The starting design is a nanobody that sits against a mostly helical face of a bacterial PilT domain protein.

Target sequence: MTEKVFIDSGIFIAYLNKRDRWHQQALYLFQEKNIQPYTSELVLSETYSWFLHQAGEEIARQFRLFVHAIPKLKILFSTVDAQVATEAMLDRHRGSKLTYVDAASLALLEAQKIQTVWSTDYHLSLTGRKIKPVK

Starting nanobody: EVQLVESGGGLVQAGGSLRLSCVASGISPGGYPMAWYRQPPGNERDWVATIVNDTPLYADSVKGRFTVSRDNAKNTLYLQMNSLEPEDTATYYCWDGFDSIWGQGTLVTVSS

The predicted pose of the binder on its target:
Amino acid sequence: MTEKVFIDSGIFIAYLNKRDRWHQQALYLFQEKNIQPYTSELVLSETYSWFLHQAGEEIARQFRLFVHAIPKLKILFSTVDAQVATEAMLDRHRGSKLTYVDAASLALLEAQKIQTVWSTDYHLSLTGRKIKPVK
Amino acid sequence: EVQLVESGGGLVQAGGSLRLSCVASGISPGGYPMAWYRQPPGNERDWVATIVNDTPLYADSVKGRFTVSRDNAKNTLYLQMNSLEPEDTATYYCWDGFDSIWGQGTLVTVSS
């Protein structure tokens, strides 16, 4: 049985940076078997920008190459319907200080029926999804 | 402290092979990218191959001819170059993504 997982920015960052406090946990996550990995173009945009600003163009380029190499990764793109769902997510969770990217991720989790999120951001558990790694 | 030392460059005839080595000191070899780049004479440095947690990636221009590999016990990154062409003439650099450092380079010259 293949488990759907959604990969958030913090896990990509932790995987590529040995000094990240979550590095070892990210390594273990990417060794899991029988998964169907997902992410979004918004997460990729956020993560690329983070690497570019914090570490330079060469690391940011390597991030893009790494994403291309993840077997069976499905990249979810924003549609008009996805944008409407993201706005609804922001309204539903007023006061939680959700970013636009996090709200879009929560909306995609609902639309794709993804129950497990790879993230270091507790906001992605607001709709009851399981977060890995466990704190 | 981290140091990268490339070796294995030299002069070779078109169609020949060379194996480059990059020995790393002070680097934990697991879980982050290491890569080969090359700088042809008078041109910018360009990507050749990367290894991420034992998964190799290649530029289109070298796919099928070059093989990147890593020996974690020796902290060594390898580039096996087969079916060499004059366009492969360049200084080849090892790159460590964790510390964003470069080696000094090893020159490969492919004669026609």
């Amino acid at each position: 049985m293949t488990e759907k997982v959604f990969i958030d920015s913090g896990i990509f960052i932790a995987y590529l940076n040995k000094r990240d406090r979550w590095h070892q946990q990210a390594l273990y996550l990417f060794q899991e078997k029988n998964i169907q990995p997902y992410t979004s173009e918004l997460v990729l945009s956020e993560t690329y920008s983070w690497f570019l600003h914090q570490a330079g163009e060469e690391i940011a380029r390597q991030f893009r190459l790494f994403v291309h190499a993840i077997p069976k990764l499905k990249i979810l793109f924003s549609t008009v319907d996805a944008q409407v769902a993201t706005e609804a997510m922001l309204d539903r969770h007023r006061g939680s200080k959700l970013t636009y990217v996090d709200a879009a991720s929560l909306a995609l989790l609902e639309a794709q029926k993804i129950q497990t999120v790879w993230s270091t951001d507790y906001h992605l558990s607001l709709t009851g999804r399981k977060i890995k790694p466990v704190k | 402290e981290v140091q990268l030392v490339e070796s294995g460059g030299g002069l070779v005839q078109a169609g020949g092979s060379l194996r480059l080595s990059c020995v790393a000191s002070g680097i934990s070899p697991g879980g982050y990218p290491m890569a080969w780049y090359r700088q042809p004479p008078g041109n910018e440095r360009d990507w050749v191959a990367t290894i991420v947690n034992d998964t190799p990636l290649y530029a289109d221009s070298v796919k099928g001819r070059f093989t990147v590999s890593r020996d974690n016990a020796k902290n060594t990154l390898y580039l096996q170059m087969n079916s060499l062409e004059p366009e492969d003439t360049a200084t080849y650099y090892c790159w460590d993504g964790f510390d964003s450092i470069w080696g000094q380079g090893t020159l490969v010259t492919v004669s026609s």

Numbering runs sequentially along each chain, without an antibody scheme. All structures and effects described here are computed rather than measured.

The binder's P33, V52 and N53 lie against a patch formed by target Y15, L16 and L27. Its Y37, T50 and W95 gather around target E58, I59 and Q62. Binder W47 and L57 cover target L65, while binder D46 forms a salt bridge with target R61 and binder F98 rests on target R19.

## Round 1: position 57

L57V leaves predicted binding about the same. In CDR2, leucine covers target L65, while the shorter valine variant cannot be placed reliably, so its contacts are unknown. The starting design remains the running best.

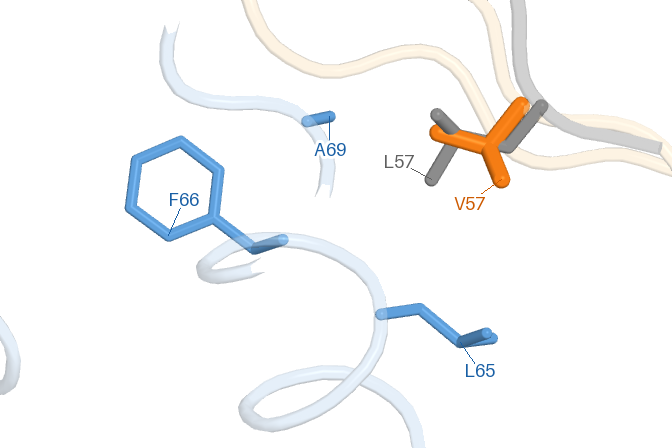
L57V near target L65, F66 and A69, with the old side chain gray, the new one orange and target residues blue. The close-ups each come from a single predicted structure, whose polar contacts are dashed; the text counts only contacts that most of the models share.

## Round 2: positions 32 and 33

Y32F with P33F is predicted to strengthen binding. In CDR1, Y32 only grazes target L16, but F32 nestles among target Y15, K18, H23 and L27. Position 33 trades target L16 for I59 and Q62. Both rings plausibly bury more nonpolar surface, and the pair enters the running best.

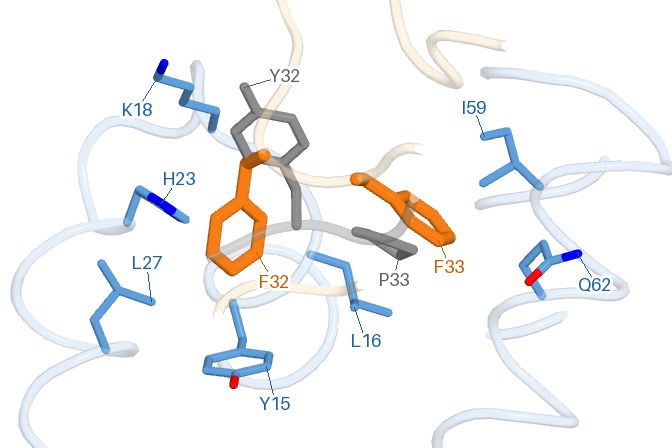
Y32F and P33F with target Y15, L16, K18, H23, L27, I59 and Q62.

## Round 3: CDR1 and position 98

With G30S, F32Q, F33L and F98S, the modelled interface deteriorates sharply. No dependable pose emerges. Three contacting rings disappear at once, including F98 beside target L16 and N17, so lost packing is a likely cause. The running best stands.

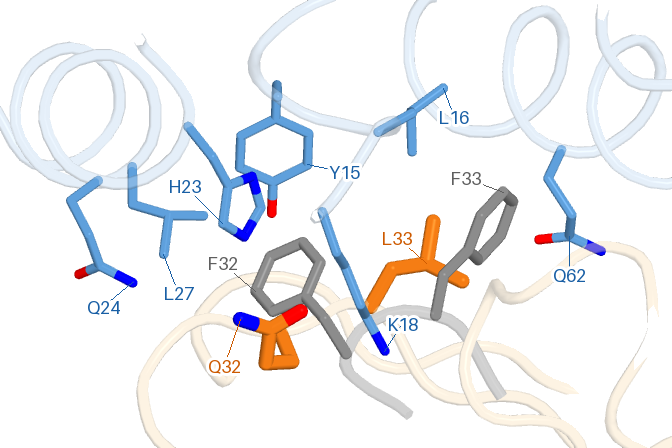
F32Q and F33L near target Y15, L16, K18, H23, L27 and Q62.

## Round 4: position 52

V52I has a positive predicted effect. Valine reaches only target L16, whereas isoleucine, one carbon larger, also meets target Y15 and F66, apparently filling this hydrophobic patch better. The pose shifts: binder D99 gains a salt bridge to target K18, while binder F32 leaves target H23 and L27. I52 is kept.

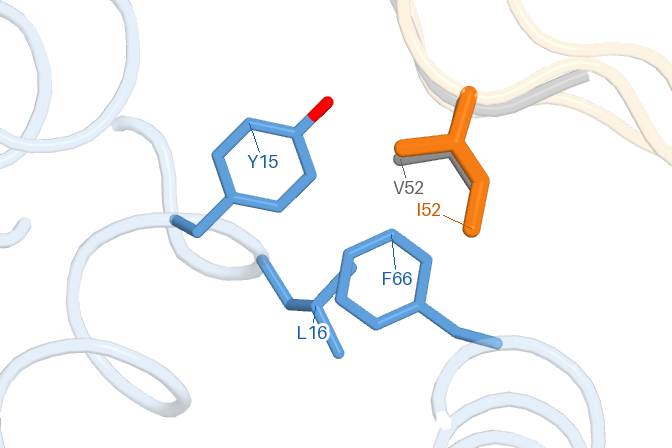
V52I with target Y15, L16 and F66.

## Round 5: positions 33 and 98

F33G and F98Y together are predicted to weaken binding greatly. The variant's placement is uncertain. Glycine removes the ring lying against target L16 and Q62, and tyrosine adds a hydroxyl to the ring beside target L16, K18 and H23. Either could contribute, and neither is kept.

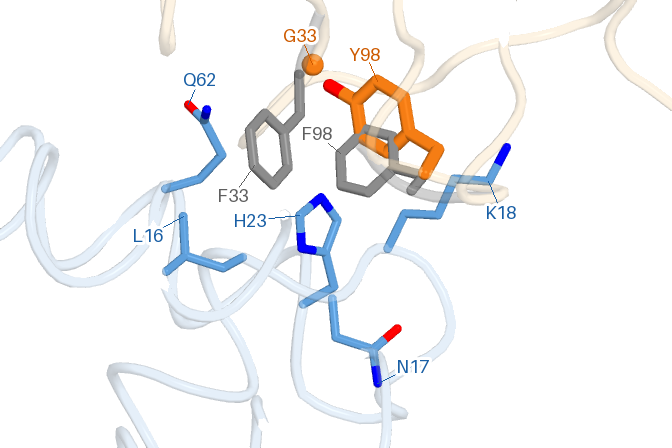
F98Y and F33G near target L16, N17, K18, H23 and Q62.

## Round 6: across the loops

For G30Q, G31L, T50L and W95H, the predicted effect is strongly negative. There is no trustworthy pose to inspect. Leucine cannot reproduce T50's hydrogen bond to target Q62, histidine offers less surface than W95 to target E58, I59 and Q62, and replacing two glycines may constrain CDR1. All four are dropped.

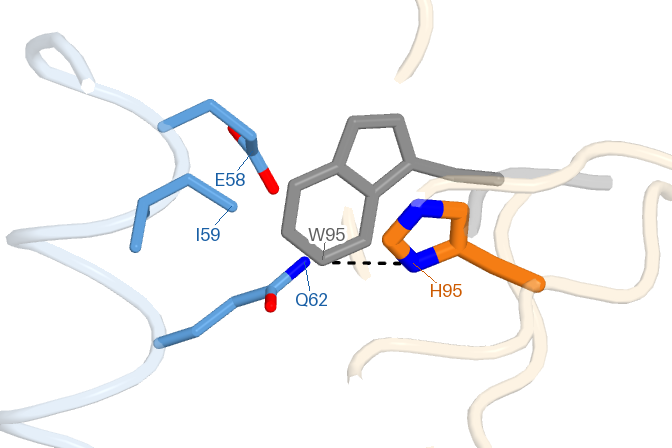
W95H with target E58, I59 and Q62.

## Round 7: positions 98 and 100

The modelled interface improves with F98D and S100K. F98 gives up target L16, K18 and H23, and neither new CDR3 residue holds a consistent contact, so their contacts do not explain the gain. The binder repositions, forming a backbone hydrogen bond between its G31 and target K18. This becomes the running best.

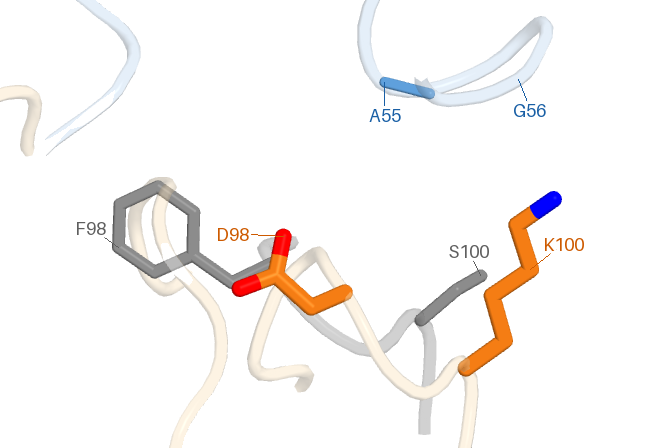
F98D and S100K near target A55 and G56, with the old binder laid onto the new pose.

## Round 8: CDR1 and CDR2

P29K, G31D, T55I and P56T are predicted to strengthen binding. D31 replaces the backbone bond to target K18 with a salt bridge, and binder F32 regains target Y15, K18 and H23. I55 presents a more hydrophobic side chain to target F66, while positions 29 and 56 make no lasting contact. Credit cannot be divided, and all four carry forward.

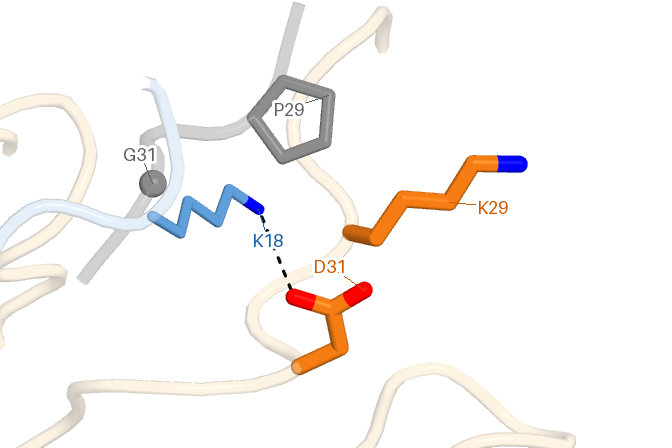
G31D and P29K near target K18, with the old binder laid onto the new pose.

## Round 9: positions 32 and 95

F32V plus W95K has a large negative predicted effect. The complex is too uncertain to read. Valine is probably too short to span F32's site from target Y15 to L27, and lysine puts a charge where tryptophan covers target I59. The running best is unchanged.

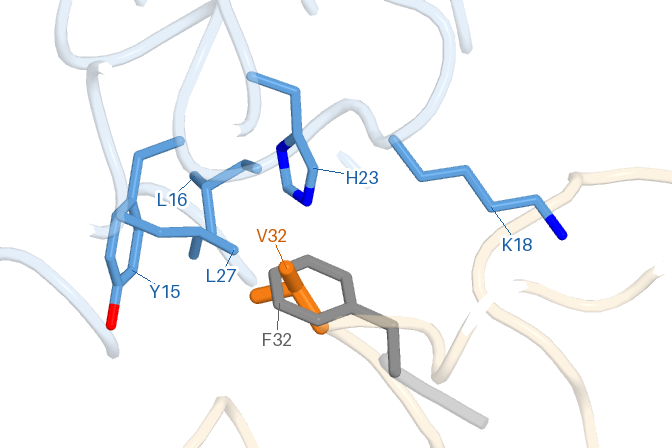
F32V with target Y15, L16, K18, H23 and L27.

## Round 10: positions 31 and 32

With D31E and F32Y, the modelled interface deteriorates. The longer glutamate only brushes target K18, and both binder positions 31 and 98 lose their salt bridges to it. Y32 falls away from the target, much as in the starting design, suggesting that its hydroxyl fits poorly here. D31 and F32 stay.

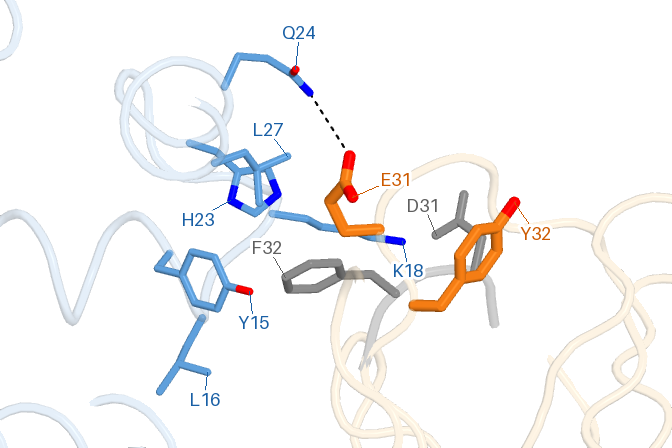
F32Y and D31E near target Y15, L16, K18, H23 and L27.

## Round 11: positions 32, 52, 95 and 97

F32N, I52Y, W95N and G97M are predicted to weaken binding severely. No reliable arrangement is found. Two contacting aromatics become small polar residues, and tyrosine may crowd the space I52 occupies beside target L16 and F66. The set is discarded.

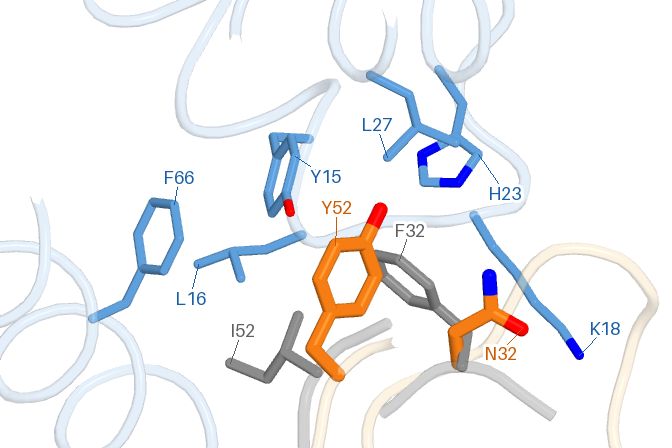
I52Y and F32N near target Y15, L16, K18 and F66, with the variant laid onto the earlier pose.

## Round 12: position 33

On its own, F33Q has a strongly negative predicted effect. Phenylalanine presses against target I59 and Q62, which the flexible, polar glutamine merely skims. Binder F32 also loses target L16, and binder I52 loses target F66, suggesting that the ring supports its neighbors. F33 is retained.

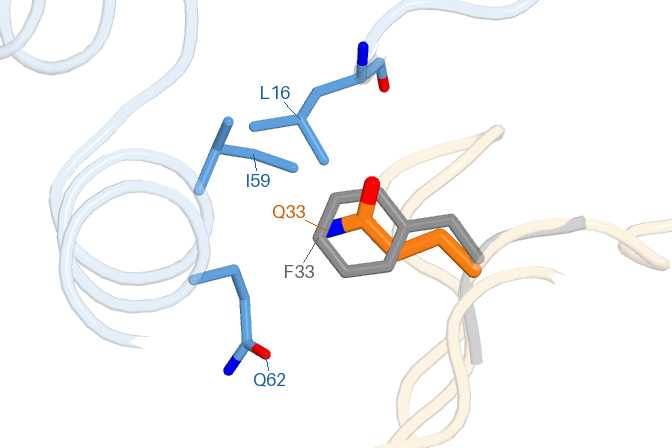
F33Q with target L16, I59 and Q62.

## Round 13: positions 33 and 55

F33W with I55K is predicted to weaken binding. Tryptophan keeps target I59 and Q62 and adds L16, and lysine still lies against target F66. The contacts do not explain the decline, though a bulkier ring or a charge beside F66 might. Neither substitution is adopted.

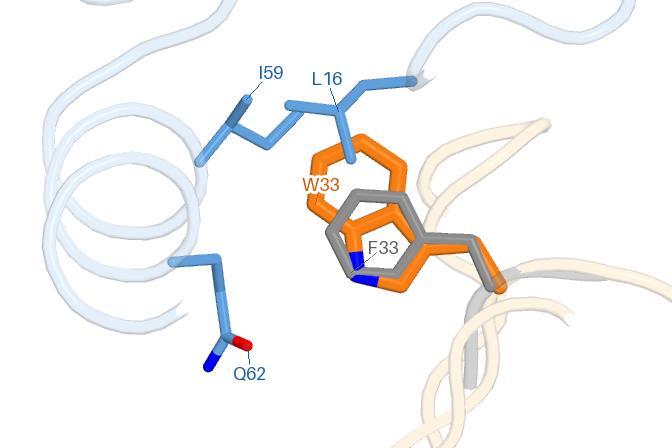
F33W with target L16, I59 and Q62.

## Round 14: positions 32 and 98

The modelled interface deteriorates greatly under F32P and D98V. The pose is unresolved. Proline lacks the reach of F32, and valine cannot preserve D98's salt bridge to target K18, so both may be costly. The running best holds.

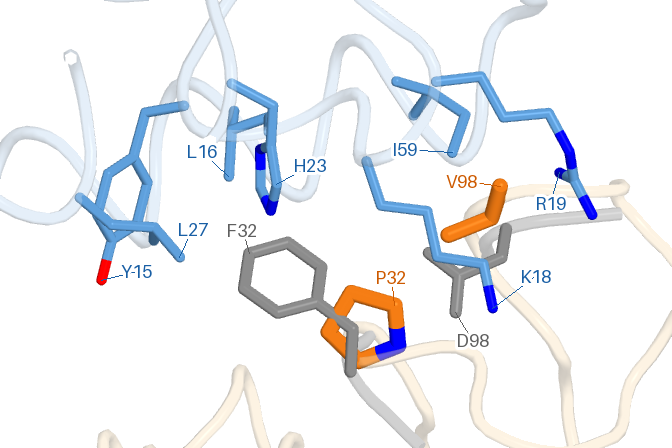
F32P and D98V near target Y15, K18, R19 and H23, with the variant laid onto the earlier pose.

## Round 15: positions 50 and 97

T50S and G97Y have a positive predicted effect. Serine keeps the hydrogen bond to target Q62 with less bulk. G97 only grazes target I59, but Y97 rests against target Q62, as binder W47 now does too. Closer enclosure of that glutamine may outweigh binder Y37's lost bonds to target E58 and Q62. Both substitutions join the running best.

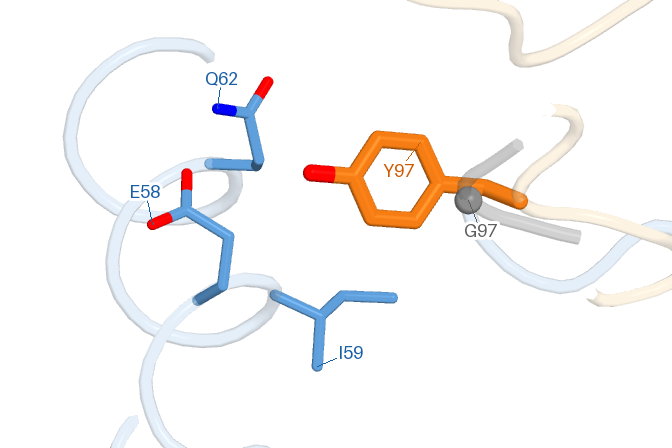
G97Y with target E58, I59 and Q62.

## Round 16: positions 28, 55, 98 and 99

S28T, I55T, D98E and D99N are predicted to weaken binding substantially. T28 stays clear of the target, and T55 still touches target F66. E98 takes over the salt bridge to target R19, leaving N99 a hydrogen bond. However, binder D31, I52 and Y97 lose target K18, F66 and Q62 respectively, which may explain the drop. None is kept.

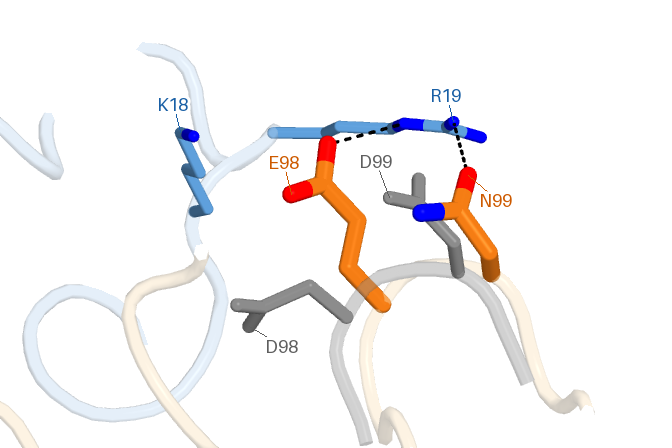
D98E and D99N with target K18 and R19.

## Round 17: position 33 and CDR3

For F33L, Y97K, D98Q and D99P, the predicted effect is heavily negative. The binder has no convincing placement. Two rings beside target Q62 vanish, along with the acids facing target K18 and R19, plausibly undermining both regions. The running best is unaffected.

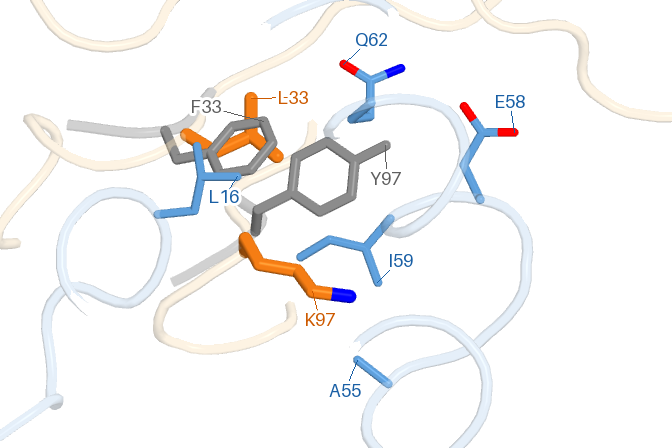
F33L and Y97K near target L16, I59 and Q62, with the variant laid onto the earlier pose.

## Round 18: position 32

F32M alone makes the modelled interface deteriorate sharply. Methionine keeps target K18 but loses Y15, L16, H23 and L27, and new contacts from binder N53 to target Y15 do not compensate. Hydrophobicity seems insufficient without the flat ring. F32 stays.

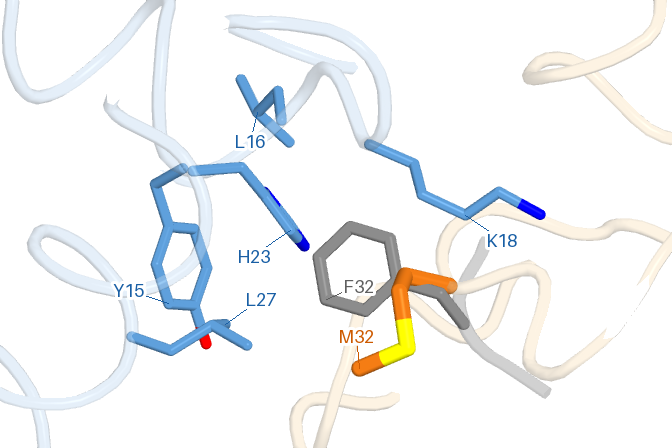
F32M with target Y15, L16, K18, H23 and L27.

## What this target wants

The overall best is the round 15 design, predicted to bind far more strongly than the start, with a confidently modelled interface.

Final nanobody: EVQLVESGGGLVQAGGSLRLSCVASGISKGDFFMAWYRQPPGNERDWVASIINDITLYADSVKGRFTVSRDNAKNTLYLQMNSLEPEDTATYYCWDYDDKIWGQGTLVTVSS

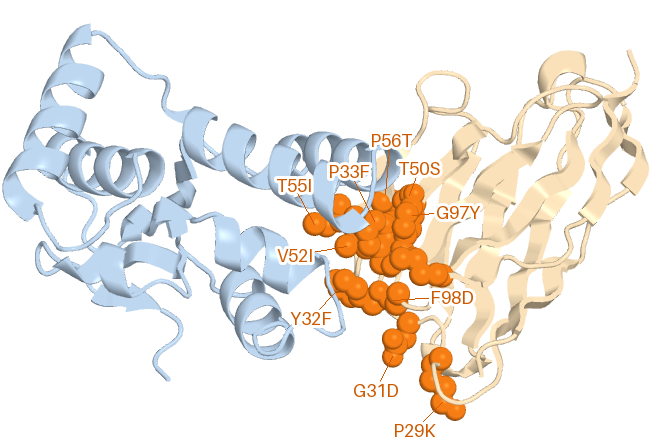
The final complex, with the target pale blue, the binder pale orange and side chains that differ from the start as orange spheres.

The predictions favor phenylalanine at binder position 32, among target Y15, L16, K18, H23 and L27, and at 33, against target I59 and Q62. Single substitutions support both rings, as they do isoleucine over valine at 52.

With less direct evidence, they favor hydrophobic binder residues W47, I55 and L57 over target L65 and F66, and a small hydrogen-bonding residue at 50 with tyrosine at 97 around target Q62. Aspartates at binder 31, 98 and 99 complement the positive charges of target K18 and R19.

The predictions discourage small, polar or flexible replacements for either phenylalanine, and removal of those acids. Replacing binder W95 also accompanies large predicted losses, though it is never tested alone and is not among the final design's main contacts.